Minibinder variants against the feline calicivirus protease

The starting design is a 68-residue minibinder that lays two helices against the Peptidase C24 domain of the feline calicivirus genome polyprotein. All structures and binding outcomes here are computed predictions, not laboratory measurements.

Target: GPGTKFHKNAIGSVTDVCGEHKGYCVHMGHGVYATVAHVAKGDSFFLGERIFDLKTNGEFCCFRSTKILPSAAPFFPGKPTRDPWGSPVATEWKPKPYTTTSGKIVGCFATTSTETHPGDCGLPYIDDNGRVTGLHTGSGGPKTPSAKLVVPYVHID

Starting design: SLAEGYKQSVKEYKEERAKLRKELEEARKAGDKEEAKALEVQIVILNNMIRFFEQLVKEEEAKERAAQ

Modelled complex:
Amino acid sequence: GPGTKFHKNAIGSVTDVCGEHKGYCVHMGHGVYATVAHVAKGDSFFLGERIFDLKTNGEFCCFRSTKILPSAAPFFPGKPTRDPWGSPVATEWKPKPYTTTSGKIVGCFATTSTETHPGDCGLPYIDDNGRVTGLHTGSGGPKTPSAKLVVPYVHID
Amino acid sequence: SLAEGYKQSVKEYKEERAKLRKELEEARKAGDKEEAKALEVQIVILNNMIRFFEQLVKEEEAKERAAQ
């Protein structure tokens, strides 16, 4: 898992009504979870509980749940150095707007050589201090090592 | 309590914001426009997180008053 083992118990699955995995969420503490908006969009569930208290800022979103994972990994903005699987990432600030499905954002763009899949969205990227600084939101496609938008969500549209 | 937990989160985010505001001042003095933009974006994120947790504190304190 991300870093050695300290984030595994902070990561949960977000599912559809049938229990099929859509993506991940990260426990920020006290029943507050962070995820990616397209993962939590629509009828989404966490440990059988409907996600209903969704607060969004672009693709970054938070929700509350009565289901409490045993560990927490609070989000802090910054440059990640490791992907969710512990591999080093190359990071680049995007001082110019970057276009996403949620609109234009300015932030840090991280690239990993780890192959990723559609259901990996919401998995955490971490810095040298073990802080979660970004969430997986996309990939670069089959010919390119995965490219991730990791940090930060500033919606300019 | 939940309210106390949320207050601790607010405190931690405010401390990080203060640190980044100092770094932003230094980046501006140095003429490092890219670093300054990166710090400005990070501070906006911290402001959003602070606002979110402050609202949670208010909600939990209201629940506690109603339960008395």

On binder helix 1, Leu2 and Tyr6 rest on target His30, while Tyr13 and Glu16 meet the target's Phe75–Phe76 loop. Binder helix 2 runs past target Pro77 and onto a set of strands, where it places Met49, Phe52 and Phe53. Each trial mutates the parent sequence, meaning the best design so far.

1. Problem: Is the G5T/Y6S variant worse at binding than the parent sequence? Solution: Yes, it is predicted to be far worse. Binder Tyr6 covers target His30 and Val32, and Gly5 grazes that histidine. Neither replacement holds a steady contact, and the binder sits differently. Losing the ring is a plausible cause, though the mutations are not tested separately.

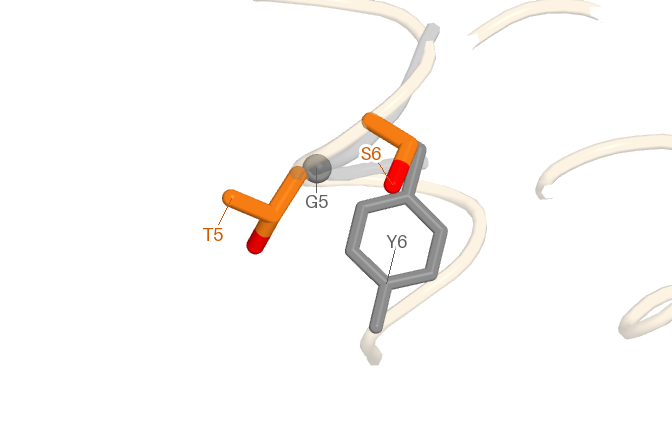
Y6S and G5T, with the old binder laid onto the new pose, old side chains gray and new ones orange; target residues, blue elsewhere, are too distant to draw. Here and below, any dashes link polar atoms that lie close in one sampled model; the text counts only contacts that most of the models share.

2. Problem: Is the L2S/Y6F/Y13L variant going to bind the target worse? Solution: Yes, far worse in the prediction. Binder Ser2 and Phe6 still touch target His30. Binder Leu13 keeps target Phe76 but lacks tyrosine's hydroxyl, and the hydrogen bond to the Phe75 backbone disappears. The pose shifts, and binder Glu16 loses its salt bridge to target Arg131.

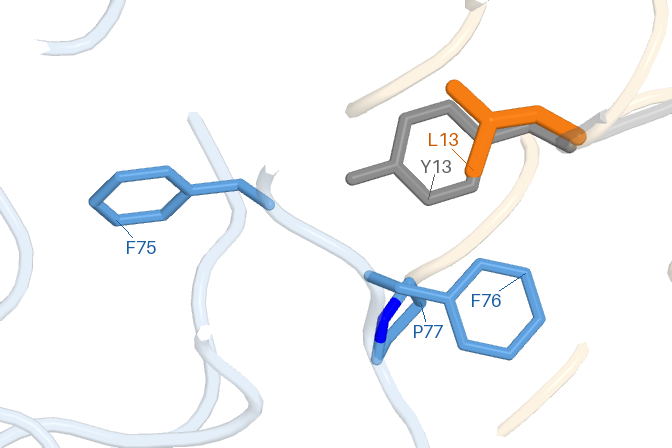
Y13L beside target Phe75, Phe76 and Pro77, with the old binder laid onto the new pose.

3. Problem: What does K37A/A38Y/Q42R do to the strength of the complex? Solution: Nothing notable is predicted, so the parent sequence stays. On binder helix 2, Ala37 gives up a marginal contact, while Tyr38 and Arg42 hydrogen-bond to the target backbone at Lys79 and Pro77, respectively. Both also reach target Trp93. The contacts do not explain why this brings no gain.

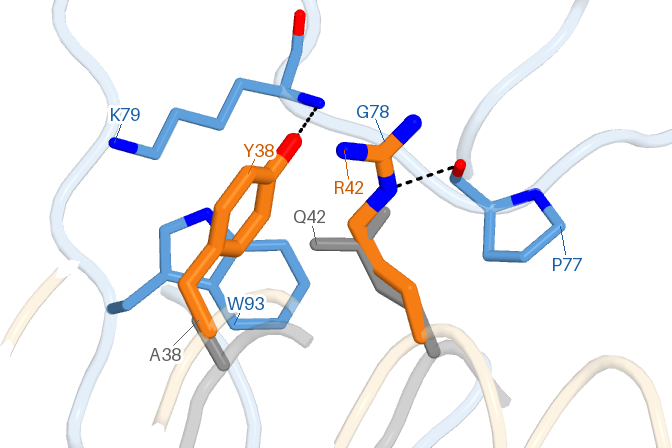
Q42R and A38Y with target Pro77, Gly78, Lys79 and Trp93.

4. Problem: If we make Q42N, do we lose affinity? Solution: No, predicted affinity is about the same, and the mutation is not retained. The binder's shorter amide still lies against target Pro77, suggesting that this contact does not need glutamine's length.

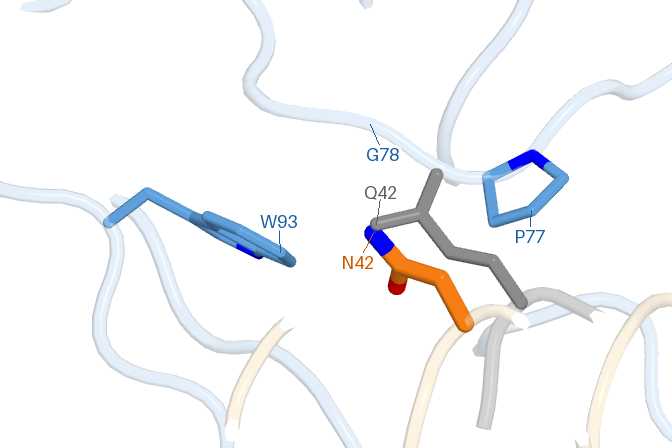
Q42N with target Pro77, Gly78 and Trp93.

5. Problem: With Y13Q/Q42I, does the binder become less sticky toward the target? Solution: Yes, it is expected to be far less sticky, and it cannot be placed reliably. The mutations alter the binder's contacts with the target's Phe75–Pro77 loop. Glutamine may be a poor substitute for the flat tyrosine ring, but binder Ile42 could also contribute.

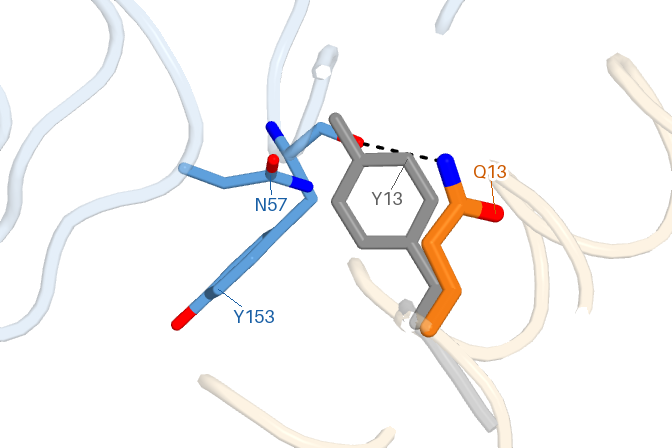
Y13Q near target Asn57 and Tyr153, with the old binder laid onto the new pose.

6. Problem: Which direction does binding move with A38F? Solution: Plainly upward in the prediction, and this variant becomes the parent sequence. Binder Ala38 hardly reaches target Trp93, whereas Phe38 settles against target Gly78, Lys79 and Trp93. The ring probably buries surface that a methyl group leaves open.

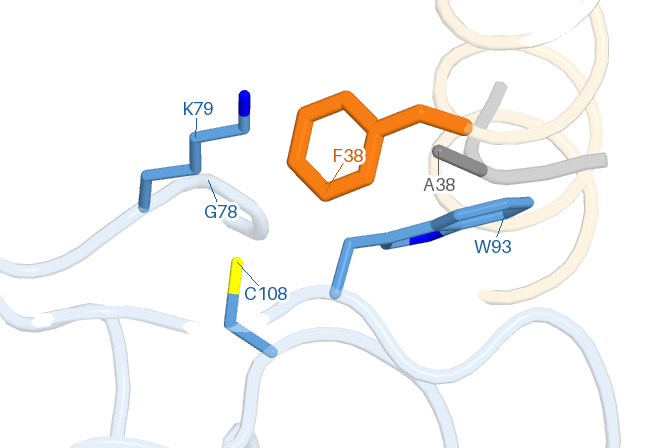
A38F with target Gly78, Lys79, Trp93 and Cys108.

7. Problem: Is the S9L/Y13N/F38E variant worse at binding than the parent sequence? Solution: Yes, computed binding is worse. In a shifted pose, binder Leu9 gains packing against target Met28, His30 and Val32. However, binder Asn13 leaves the target's Phe75–Phe76 loop to hydrogen-bond with Tyr153, and binder Glu38 finds no steady partner. Losing two aromatic contacts may outweigh the added leucine.

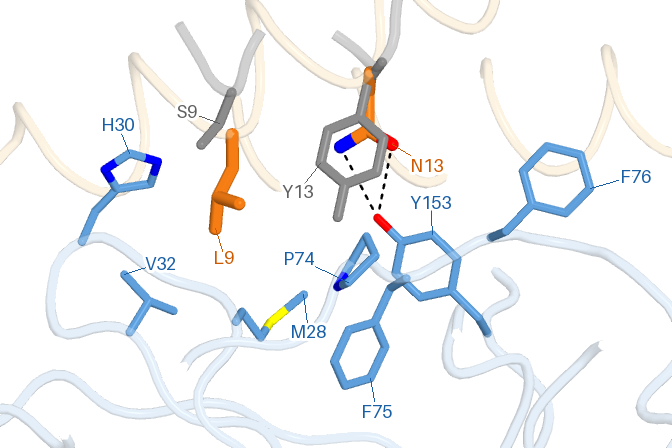
Y13N and S9L with target residues including Met28, His30, Val32, Phe76 and Tyr153.

8. Problem: Is the I45M variant going to bind the target worse? Solution: No, about equally as modelled, so the binder keeps Ile45. Methionine preserves the contact with target Pro77 and trades target Tyr153 for Val151 and Pro152. Either hydrophobic shape seems to suit this spot in the middle of helix 2.

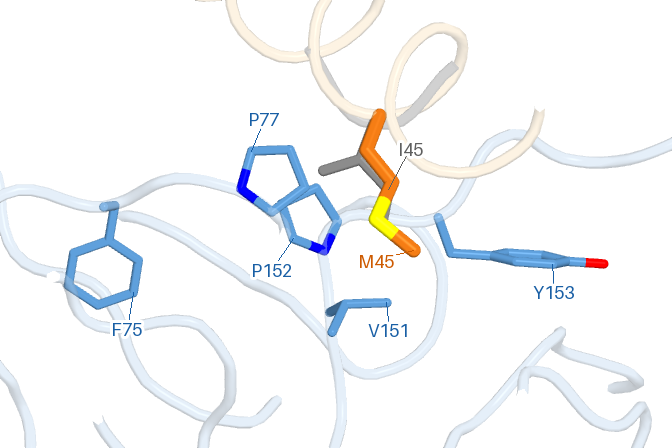
I45M with target Phe75, Pro77, Val151, Pro152 and Tyr153.

9. Problem: What does F52E/L56Q do to the strength of the complex? Solution: It greatly weakens the predicted complex and leaves the pose uncertain. In the parent sequence, Phe52 lies across target Val32, Lys55 and Cys62, and binder Leu56 leans on target Arg64. Despite the positive charges, this patch may favor nonpolar cover, since burying a carboxylate is costly.

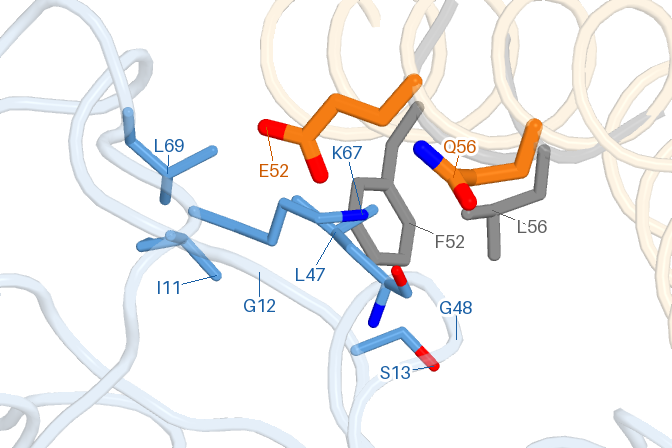
F52E and L56Q near target residues including Ile11, Leu47 and Lys67, with the old binder laid onto the new pose.

10. Problem: If we make Y13N/F38E/N48D, do we lose affinity? Solution: Yes, predicted affinity falls steeply, and no dependable pose emerges. The binder loses the rings that meet target Phe76 and Trp93, while its Asn48, beside target Tyr153, becomes an acid. The loss cannot be divided among the three mutations.

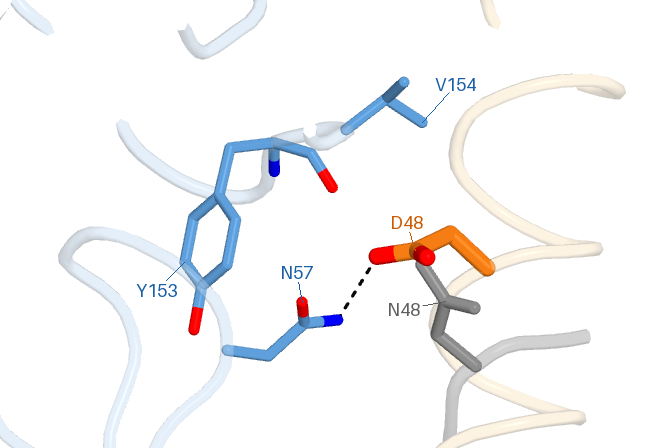
N48D with target Asn57, Tyr153 and Val154.

11. Problem: With V44L/L56E, does the binder become less sticky? Solution: Yes, far less by prediction, with its placement unresolved. Binder Val44 only brushes target Tyr153, while binder Leu56 rests on target Arg64. Glutamate might seem a natural partner for arginine, but leucine may serve better by covering its carbon chain. Neither mutation is tested alone.

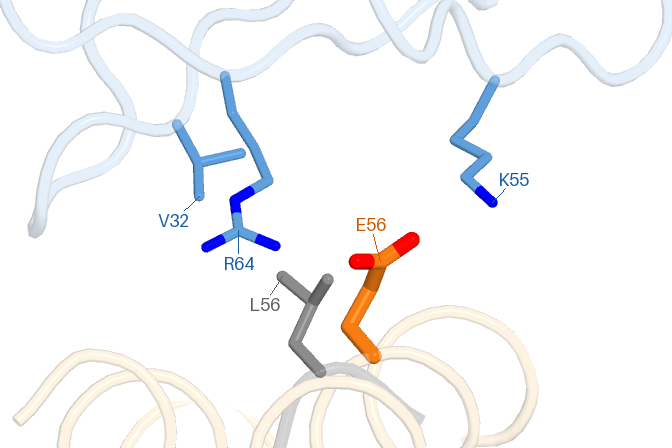
L56E with target Val32, Lys55 and Arg64.

12. Problem: Which direction does binding move with Y13V? Solution: Sharply downward in the prediction, with no trustworthy pose. This single mutation isolates binder Tyr13, which lies on target Phe76 and hydrogen-bonds to the Phe75 backbone. Valine, like the leucine, glutamine and asparagine tried earlier, cannot offer both a ring and a hydroxyl, and that pairing probably matters.

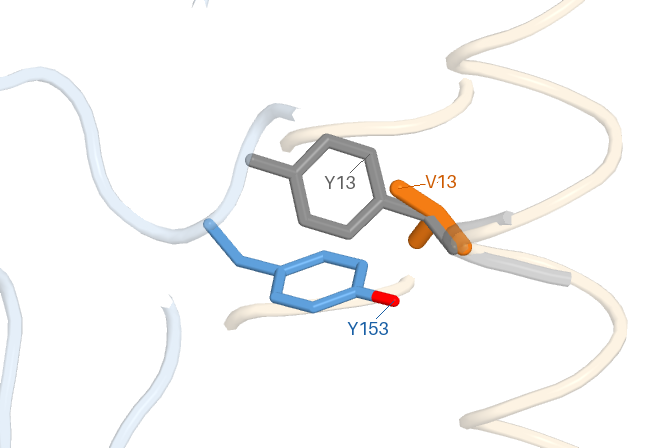
Y13V near target Tyr153, with the old binder laid onto the new pose.

13. Problem: Is the L46W/M49L/F52L variant worse at binding than the parent sequence? Solution: Yes, it is computed to be far worse, and its position is uncertain. Binder Leu46 originally meets target Pro77, while binder Met49 skims target Met28, Phe60 and Phe75. All three replacements are hydrophobic, so shape is the likelier issue: tryptophan may crowd the loop, or leucine may underfill the space left by binder Phe52.

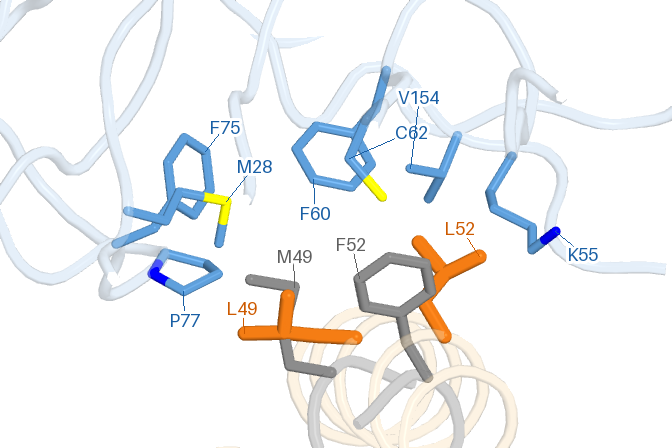
F52L and M49L with target residues including Met28, Lys55, Phe60 and Cys62.

14. Problem: Is the E16R/F38W/V44M variant going to bind the target worse? Solution: Yes, far worse as modelled, without a reliable pose. Binder Glu16 forms a salt bridge with target Arg131, so reversing its charge could cause repulsion. The bulkier binder residues at 38 and 44 may also fit poorly.

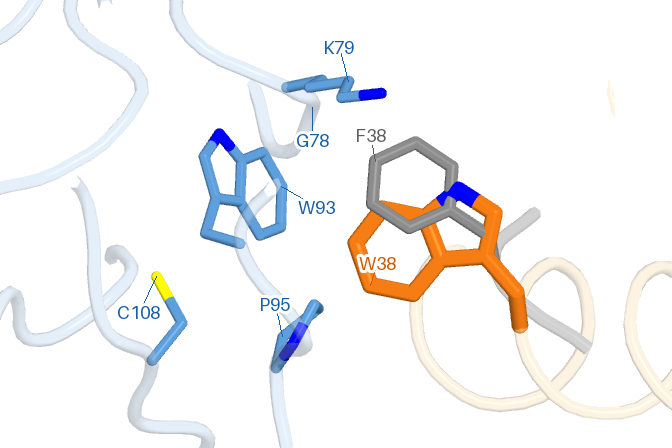
F38W with target Gly78, Lys79, Trp93, Pro95 and Cys108.

15. Problem: What does F38E/N48Y do to the strength of the complex? Solution: It greatly strengthens the predicted complex, and both mutations enter the parent sequence. Where binder Asn48 touches target Tyr153, the new tyrosine spreads over target Asn57, Phe60 and Pro152. Binder Glu38 lets go of target Gly78 and Lys79 but touches Trp93 and Pro95. Aromatic packing at 48 is a plausible explanation, although no variant isolates it.

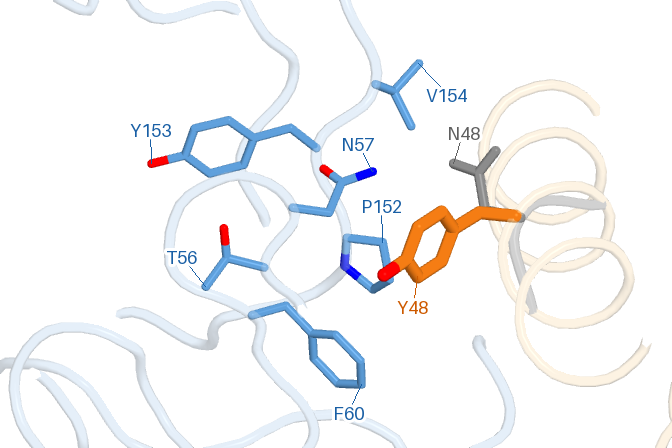
N48Y with target residues including Asn57, Phe60 and Pro152.

16. Problem: If we make E38F/Q42A/Y48F, do we lose affinity? Solution: No, predicted affinity rises slightly, and all three mutations are carried forward. Binder Phe38 regains target Gly78 and Lys79, and the small binder Ala42 still touches target Pro77. Binder Phe48 lies along target Lys55, Thr56, Asn57 and Phe60, apparently without needing a hydroxyl. A salt bridge also forms between binder Glu35 and target Lys79. Any of these could supply the small gain.

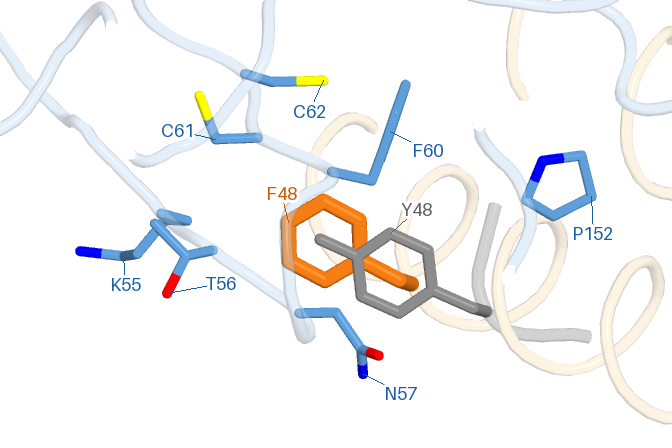
Y48F with target residues including Lys55, Thr56, Asn57 and Phe60.

17. Problem: With F38I/A42I/F48H, does the binder become less sticky? Solution: Yes, it is predicted to be less sticky. Binder Ile38 loses target Trp93, while binder Ile42 adds target Gly78 and Tyr153. Binder His48 keeps phenylalanine's neighbors and hydrogen-bonds to the backbone of target Lys55. The contacts alone do not explain the decline, though burying the more polar histidine may carry a cost.

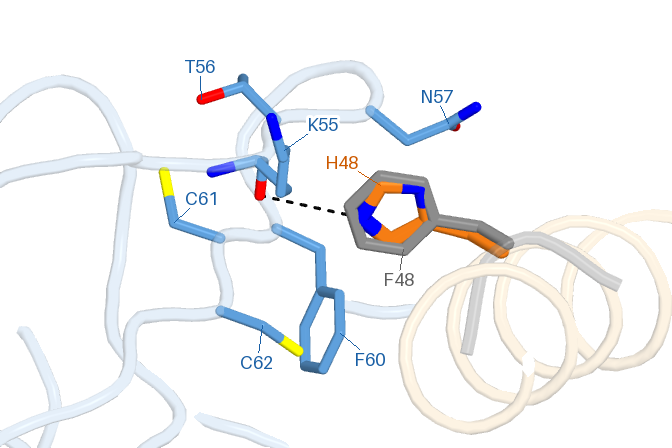
F48H with target residues including Lys55, Thr56, Asn57 and Phe60.

The best design comes from trial 16. It differs from the start by A38F, Q42A and N48F, and is predicted to bind far better, with a confidently modelled interface.

Final design: SLAEGYKQSVKEYKEERAKLRKELEEARKAGDKEEAKFLEVAIVILNFMIRFFEQLVKEEEAKERAAQ

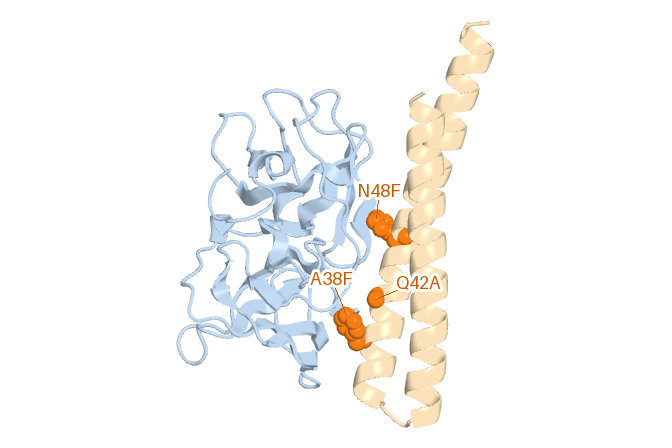
The whole final complex, with the target pale blue, the binder pale orange and side chains that differ from the start as orange spheres.

The predictions favor a binder with aromatic side chains spread along the interface. Single mutations support binder Tyr13, whose ring and hydroxyl suit the target's Phe75–Phe76 loop, and phenylalanine over alanine at binder position 38, beside target Lys79 and Trp93. Combined mutations point to phenylalanine or tyrosine at binder position 48, against target Asn57 and Phe60. They also favor keeping binder Tyr6, Phe52 and Leu56 for packing, and binder Glu16 opposite target Arg131.

Binder position 42 accepts several side chains, and position 45 takes isoleucine or methionine. The predictions argue against replacing binder Tyr13 and, less directly, against polar residues at 52 and 56 or a positive charge at 16. Extra hydrogen bonds alone do not ensure stronger predicted binding.